# Designing a minibinder against a Bacillales tail terminator

This site on the tail terminator from Bacillales posed a mixed chemical problem. A binder had to pair with the backbone of a β-strand while accommodating acidic side chains, hydrophobic patches and the hydroxyl groups of a nearby helix.

Target sequence: MLTQHITDALASRLNSSFPGILLISREDAVPIPEPPYFQTELELAEFEPISQRRYAARFRFRIFYKPAAGQPVAGIMDEMLESLTELEVEGRPCRAAAVAWERPEREGAAAEEEYFSAEYVIQVSSDSAESVPKMQTLQQGGGLK

Starting 70-residue minibinder: NLEAKARAYSESLKKEAKEAIRKKFPGHDLLFQSYLARFNGRIYFVVEAQVVGSDEYYVVIYRFDDKDDQ

Backbone model:
Amino acid sequence: MLTQHITDALASRLNSSFPGILLISREDAVPIPEPPYFQTELELAEFEPISQRRYAARFRFRIFYKPAAGQPVAGIMDEMLESLTELEVEGRPCRAAAVAWERPEREGAAAEEEYFSAEYVIQVSSDSAESVPKMQTLQQGGGLK
Amino acid sequence: NLEAKARAYSESLKKEAKEAIRKKFPGHDLLFQSYLARFNGRIYFVVEAQVVGSDEYYVVIYRFDDKDDQ
Repeated sequence: MLTQHITDALASRLNSSFPGILLISREDAVPIPEPPYFQTELELAEFEPISQRRYAARFRFRIFYKPAAGQPVAGIMDEMLESLTELEVEGRPCRAAAVAWERPEREGAAAEEEYFSAEYVIQVSSDSAESVPKMQTLQQGGGLK
Repeated sequence: NLEAKARAYSESLKKEAKEAIRKKFPGHDLLFQSYLARFNGRIYFVVEAQVVGSDEYYVVIYRFDDKDDQ
């Protein structure tokens, strides 16, 4: 799974840069911890052809920081700007294509939560590039279909 | 906009996919991740599940076609 390596790299970077802040990178049945914690979300994976057999895979993450009661977020957001400029993906450096502290547009009665946005691009190869498959269920060890 | 349509369905599709995956792995702890994917001009919604304590994983993929509005 191509998303696993980049997701793990982001988690590793956050854990190393902010020791002592718990990280939730996937949903499960266990309760959400008490703040402070990070919650990461892969928002979009985008594959653009570079050549017939190679793609630029762009991954966009949202990183939510839940501060302890009464604590501001700005210091952590500023630190993420520096710390997330580069990840280590499978032992190799991967520089961010974009990093930003995002404050979504307020609509109606409630504003959406602020987050840190980070984008990374890696190159992937397709052995036999095929048309996109129709809707279906994939089994263990499979890629996208 | 097809991406906006995919986002509007994403929560219901995630719920459906999680239920299906839980039925395949009863009694197991699962870690879920979901995201939109764009590939060859098409939009997909992907739900991945990893079985805790194992290398096993399961993937459900939904494709959105440009013309079909489905």

All structures and outcomes here were computed, and none was measured in an experiment.

At the start, the binder's first strand paired with target Glu43, Ala45 and Phe47, and its helix formed salt bridges with target Glu27 and Glu43. Each design made replacements in the best binder so far, called the parent sequence, and was compared with it.

## 1. Ala37Met/Tyr57Gln

Ala37Met/Tyr57Gln left predicted affinity about level, so the parent sequence stayed. In the first strand, Met37 reached target Phe47, whereas alanine had only grazed Leu44 and Ala45. Position 57, in the third strand, still lay against target Met1. Binder Glu48 and Gln50 lost hydrogen bonds to the target, possibly offsetting the new packing.

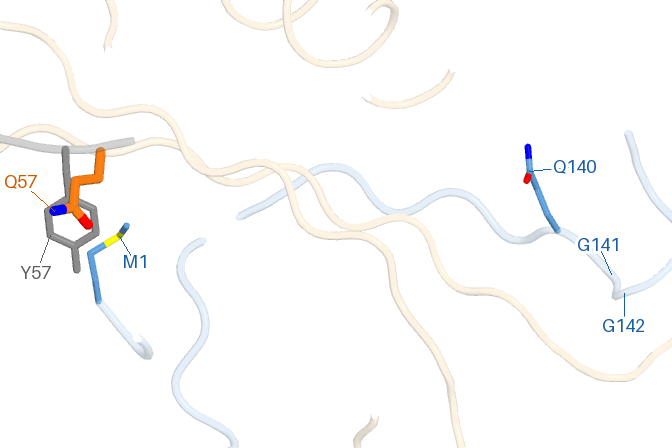
Tyr57Gln near target Met1 and Gln140, with the old side chain gray, the new one orange and target residues blue. The close-ups each come from a single predicted structure, whose polar contacts are dashed; some don't hold up in repeat predictions, and the text doesn't count them.

## 2. Tyr35Ile/Leu36Gln

Predicted affinity fell sharply with Tyr35Ile/Leu36Gln, and the pair was discarded. Binder Tyr35 had covered target Thr3, Leu42 and Ala45, while the Leu36 backbone paired with target Glu43 and Ala45. The variant could not be placed reliably. Losing the broad ring or unsettling the strand might each explain this.

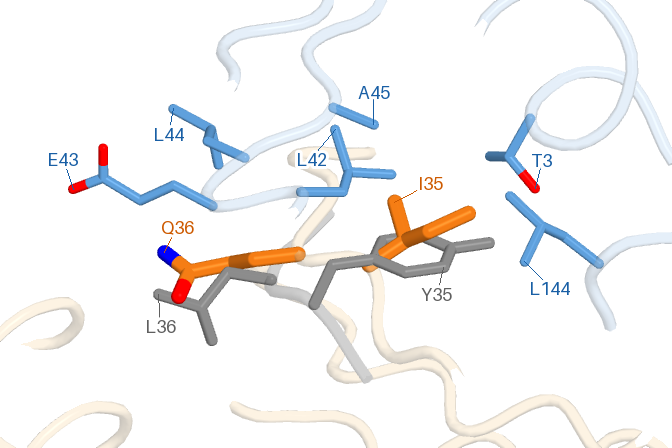
Tyr35Ile/Leu36Gln laid onto the earlier pose, beside target Thr3 and Leu42 through Ala45.

## 3. Ser34Pro

Ser34Pro raised predicted affinity and entered the parent sequence. The first-strand serine had only brushed target Leu42, whereas proline rested against target Glu27. Binder Phe32 also gained packing there, Gln33 added a hydrogen bond to target Thr3, and Tyr58 met target Met135. Proline's restricted backbone may have held its neighbors in a suitable shape.

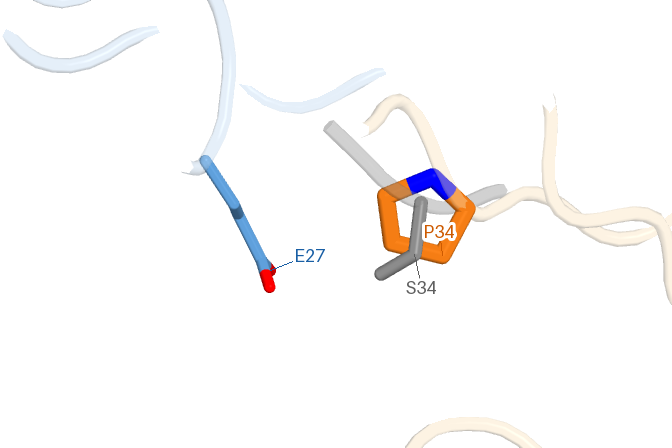
Ser34Pro beside target Glu27.

## 4. Arg38Lys/Phe64Ile

With Arg38Lys/Phe64Ile, predicted affinity rose, and both replacements were carried forward. Lys38 kept the backbone bonds to target Ala45 and Phe47 and added packing against Leu44, although the salt bridge to Glu46 disappeared. Binder loop position 64 made only glancing contact before and after. The added packing may have helped, but neither replacement was tested alone.

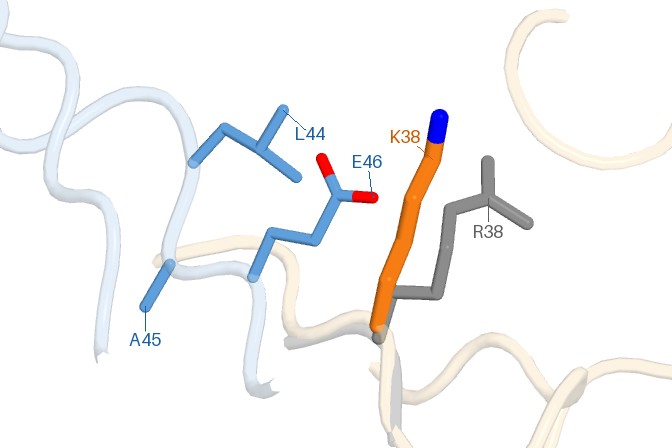
Arg38Lys with target Leu44, Ala45 and Glu46.

## 5. Phe39Lys/Glu48Gln

Phe39Lys/Glu48Gln lowered predicted affinity and was dropped. Lys39 still met target Phe47 and Tyr55 and added a hydrogen bond to the Ala129 backbone, but a charged chain probably suited that aromatic patch less well. In the binder's second strand, Gln48 retained the hydrogen bond to target Thr3 but lost packing there. The binder also shifted, breaking its Phe32 backbone bond to target Glu27.

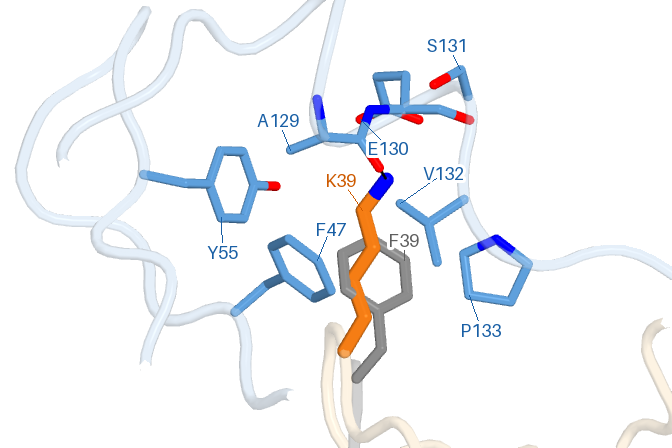
Phe39Lys among target Phe47, Tyr55 and Ala129.

## 6. Phe32His/Glu48Leu

A large fall in predicted affinity followed Phe32His/Glu48Leu, which was not kept. Phe32 had paired with the backbone of target Glu27 and leaned on Asp28, while Glu48 hydrogen-bonded to target Thr3. Leucine's side chain cannot make that bond, a plausible cause, but no dependable placement emerged and the histidine may also have contributed.

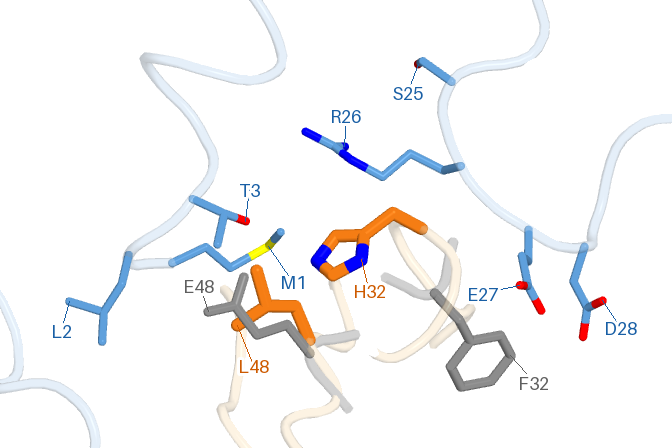
Phe32His/Glu48Leu superimposed on the earlier pose, with target Met1, Thr3, Glu27 and Asp28.

## 7. Gln33Met/Glu48Gln

For Gln33Met/Glu48Gln, predicted affinity fell steeply, and the parent sequence stood. Met33 touched target Thr7 and Leu42 but lacked glutamine's hydrogen bonds to Thr3 and Thr7. Gln48 made the same contacts as in design 5, so the deeper fall suggested that leaving those hydroxyls without the amide was costly.

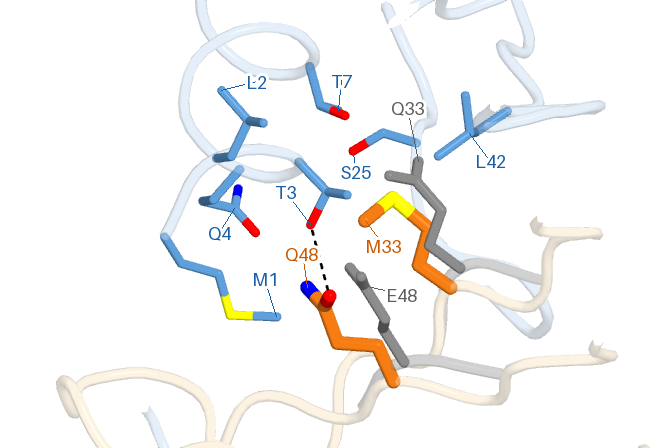
Gln33Met/Glu48Gln facing target Met1, Thr3, Thr7 and Leu42.

## 8. Arg63Pro/Asp69Leu

Arg63Pro/Asp69Leu brought a rise in predicted affinity and became the parent sequence. Third-strand Pro63 settled against target Thr137, where arginine had made no lasting contact, while loop position 69 lost its faint touch on target Gly142. The pose shifted, and binder Glu3 gained a salt bridge to target Arg60 while approaching the like-charged Glu43. The new packing or the shift might have helped, but credit could not be divided between the replacements.

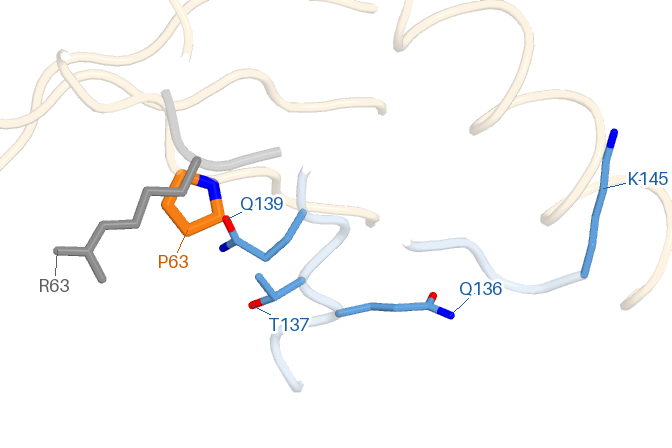
Arg63Pro near target Gln136, Thr137 and Gln139.

## 9. Glu11Lys/Gln33Ile

Predicted affinity fell with Glu11Lys/Gln33Ile, so neither was retained. Helix position 11 had no persistent target contact in either form. Ile33 preserved packing against target Arg26 and Leu42 but could not hydrogen-bond to Thr3 and Thr7, making it the likelier cause.

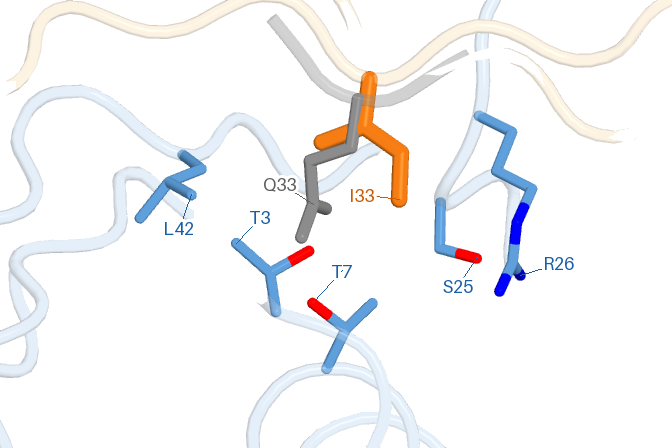
Gln33Ile with target Thr3, Thr7, Arg26 and Leu42.

## 10. Gln33Ile

Gln33Ile alone lowered predicted affinity and was set aside. The hydrogen bonds to the target threonines vanished, isoleucine lay against target Met1 and Leu42, and the shifted binder lost its backbone bond to target Glu27. New bonds to target Arg26 evidently did not compensate. This isolated position 33 and supported a preference for a polar side chain there.

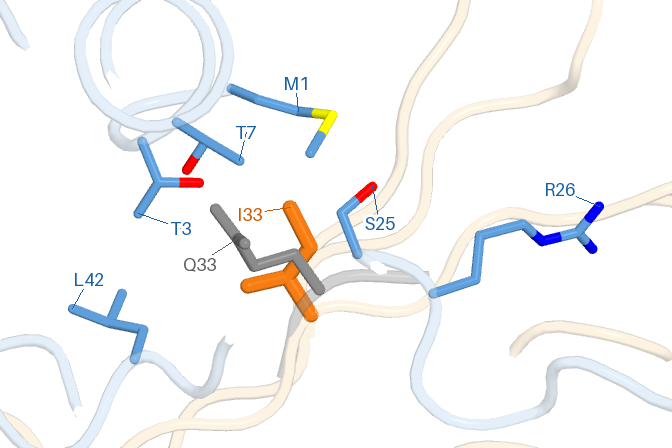
Gln33Ile amid target Met1, Thr3, Thr7 and Leu42.

## 11. Ala20Leu

Ala20Leu made little difference to predicted affinity and was not adopted. The helix alanine had rested on target Leu144, whereas leucine only skimmed Gln139. Extra bulk apparently found no pocket along the target's C-terminal tail.

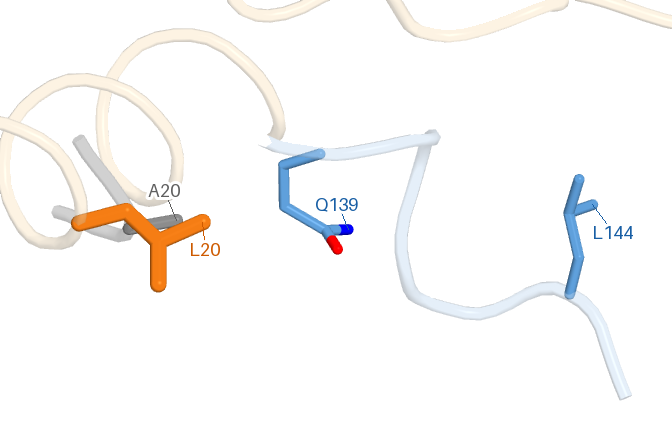
Ala20Leu near target Gln139 and Leu144.

## 12. Glu16Ala

Predicted affinity held steady with Glu16Ala, leaving the parent sequence in place. The helix glutamate had grazed target Gly142, Gly143 and Leu144, and alanine made no regular contact. The binder moved and its Ile61 left target Met135, suggesting that these tail contacts counted for little.

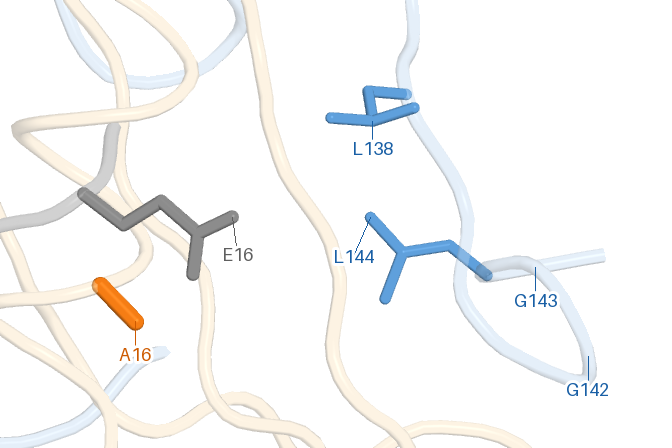
Glu16Ala beside target Gly142, Gly143 and Leu144.

## 13. Glu16Thr

Glu16Thr left predicted affinity essentially unchanged and was not kept. Threonine also gave up glutamate's faint contacts with the target's tail, and its hydroxyl found no steady partner there.

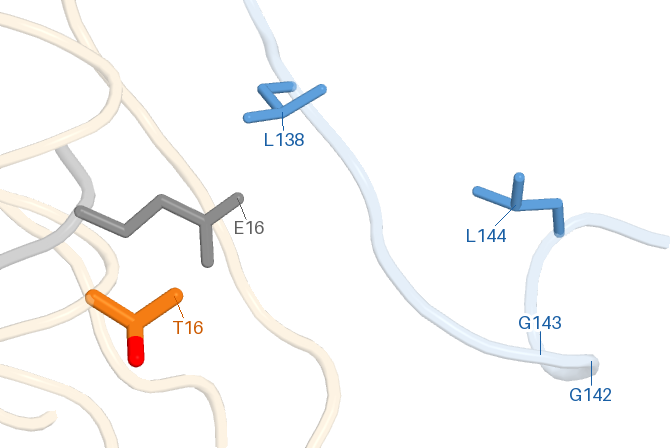
Glu16Thr with target Leu138 and Gly142 through Leu144.

## 14. Leu31Phe

After Leu31Phe, predicted affinity was about the same, and leucine stayed. This first-strand position kept contact with target Arg26 but lost Ala29, and the binder shifted, separating its Ile61 from target Met135. Either hydrophobic side chain seemed adequate against the arginine.

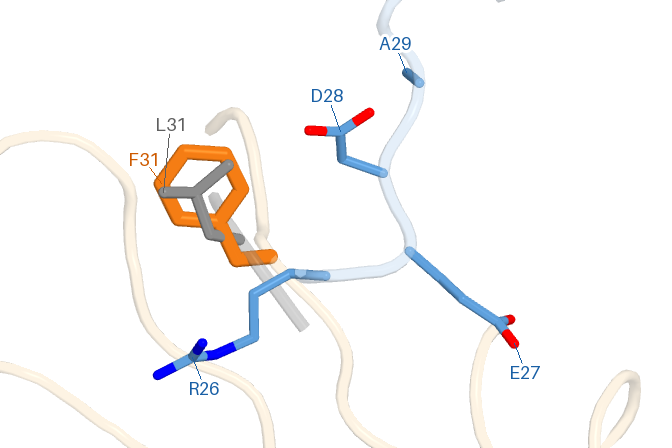
Leu31Phe along target Arg26 through Ala29.

## 15. Ala20Leu/Gln33Ile

Ala20Leu/Gln33Ile produced a fall in predicted affinity and was discarded. In a shifted pose, Leu20 lost touch with target Leu144, and Ile33 met target Met1 without bonding to the threonines. Designs 10 and 11 pointed to Gln33Ile as the cause.

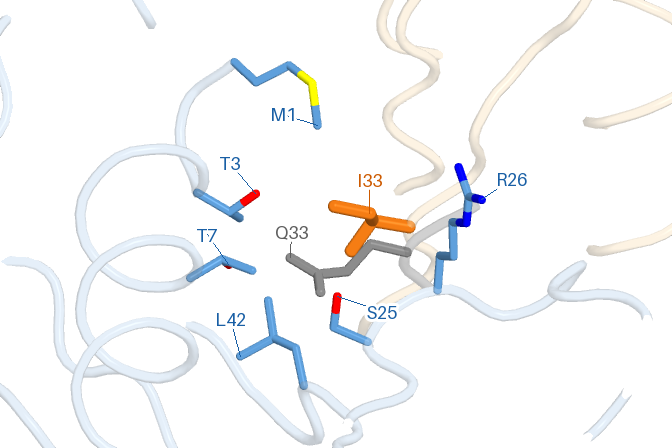
Gln33Ile near target Met1, Thr3 and Thr7.

## 16. Glu16Lys

Glu16Lys scarcely moved predicted affinity and was not carried forward. Lysine lost the light touch on the target's tail, as alanine and threonine had. Tolerance of even a charge reversal suggested that this position lay outside the working interface.

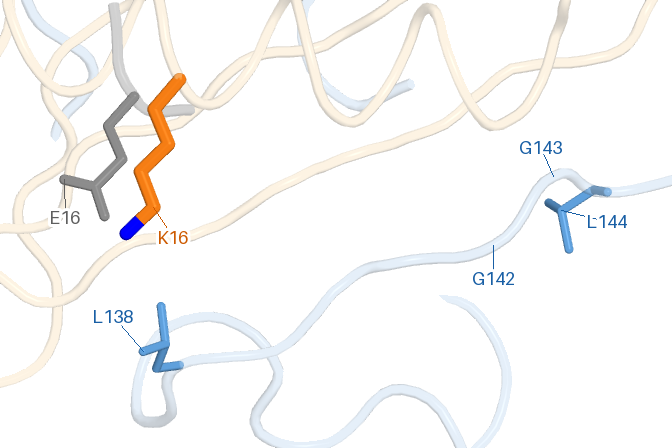
Glu16Lys alongside target Leu138, Gly142 and Leu144.

## 17. Phe39Leu

With Phe39Leu, predicted affinity stayed level, and phenylalanine remained. Leucine covered target Phe47 and Tyr55 and also reached Pro49, although the pose shifted and binder Leu36 lost its backbone bond to target Glu43. The patch appeared to accept an aliphatic side chain in place of a ring.

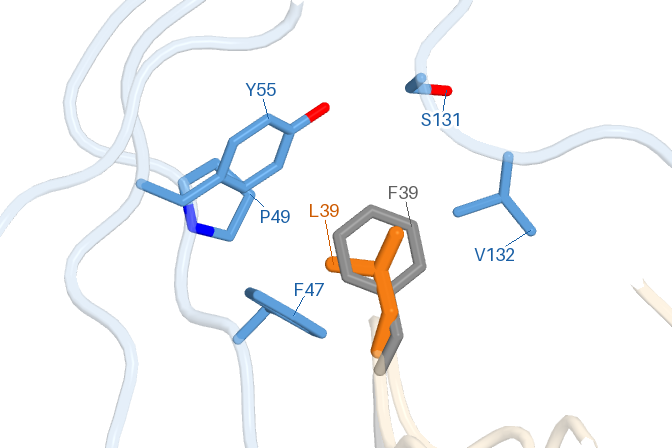
Phe39Leu against target Phe47, Pro49 and Tyr55.

## 18. Glu11Lys/Tyr62Phe

Glu11Lys/Tyr62Phe gave no clear change in predicted affinity and was not adopted. Lys11 again lacked a steady partner. Third-strand Phe62 traded tyrosine's packing against target Leu138 for slight contact with Gln140 and Gly142, again suggesting a tolerant tail.

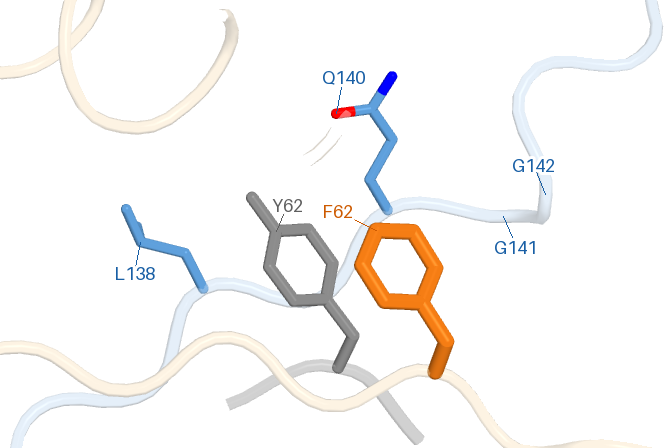
Tyr62Phe near target Leu138, Gln140 and Gly142.

## The resulting binder

Design 8 was the best overall, carrying Ser34Pro/Arg38Lys/Arg63Pro/Phe64Ile/Asp69Leu. Its predicted affinity stood far above that of the start, and its interface was modelled with confidence.

Final sequence: NLEAKARAYSESLKKEAKEAIRKKFPGHDLLFQPYLAKFNGRIYFVVEAQVVGSDEYYVVIYPIDDKDLQ

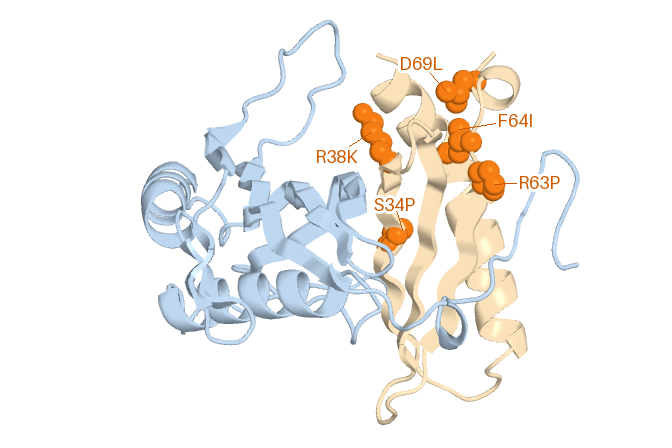
The final complex, with the target pale blue, the binder pale orange and side chains that differ from the start as orange spheres.

## What the target wants from a binder

The predictions favored an interface carried by the binder's first strand, with backbone bonds from position 32 to target Glu27 and from positions 36 and 38 to target Glu43, Ala45 and Phe47. Pro34 was the only replacement shown to help alone, while Lys38 and Pro63 each arrived in a favorable pair. Basic helix residues at binder positions 7, 14, 18 and 22 complemented target Glu43, Glu27 and Asp28, though they were never varied.

The clearest side-chain preference was for binder Gln33, hydrogen-bonded to target Thr3 and Thr7. With less certainty, the predictions favored Tyr35 and Leu36, a hydrogen-bonding glutamate at 48, and phenylalanine or leucine at 39. Binder positions 16, 20 and 31 tolerated the replacements tried, without gain. The predictions argued against hydrophobic replacements at 33 and, on the evidence of paired changes only, against lysine at 39, histidine at 32, removing Glu48 or disturbing Tyr35 and Leu36.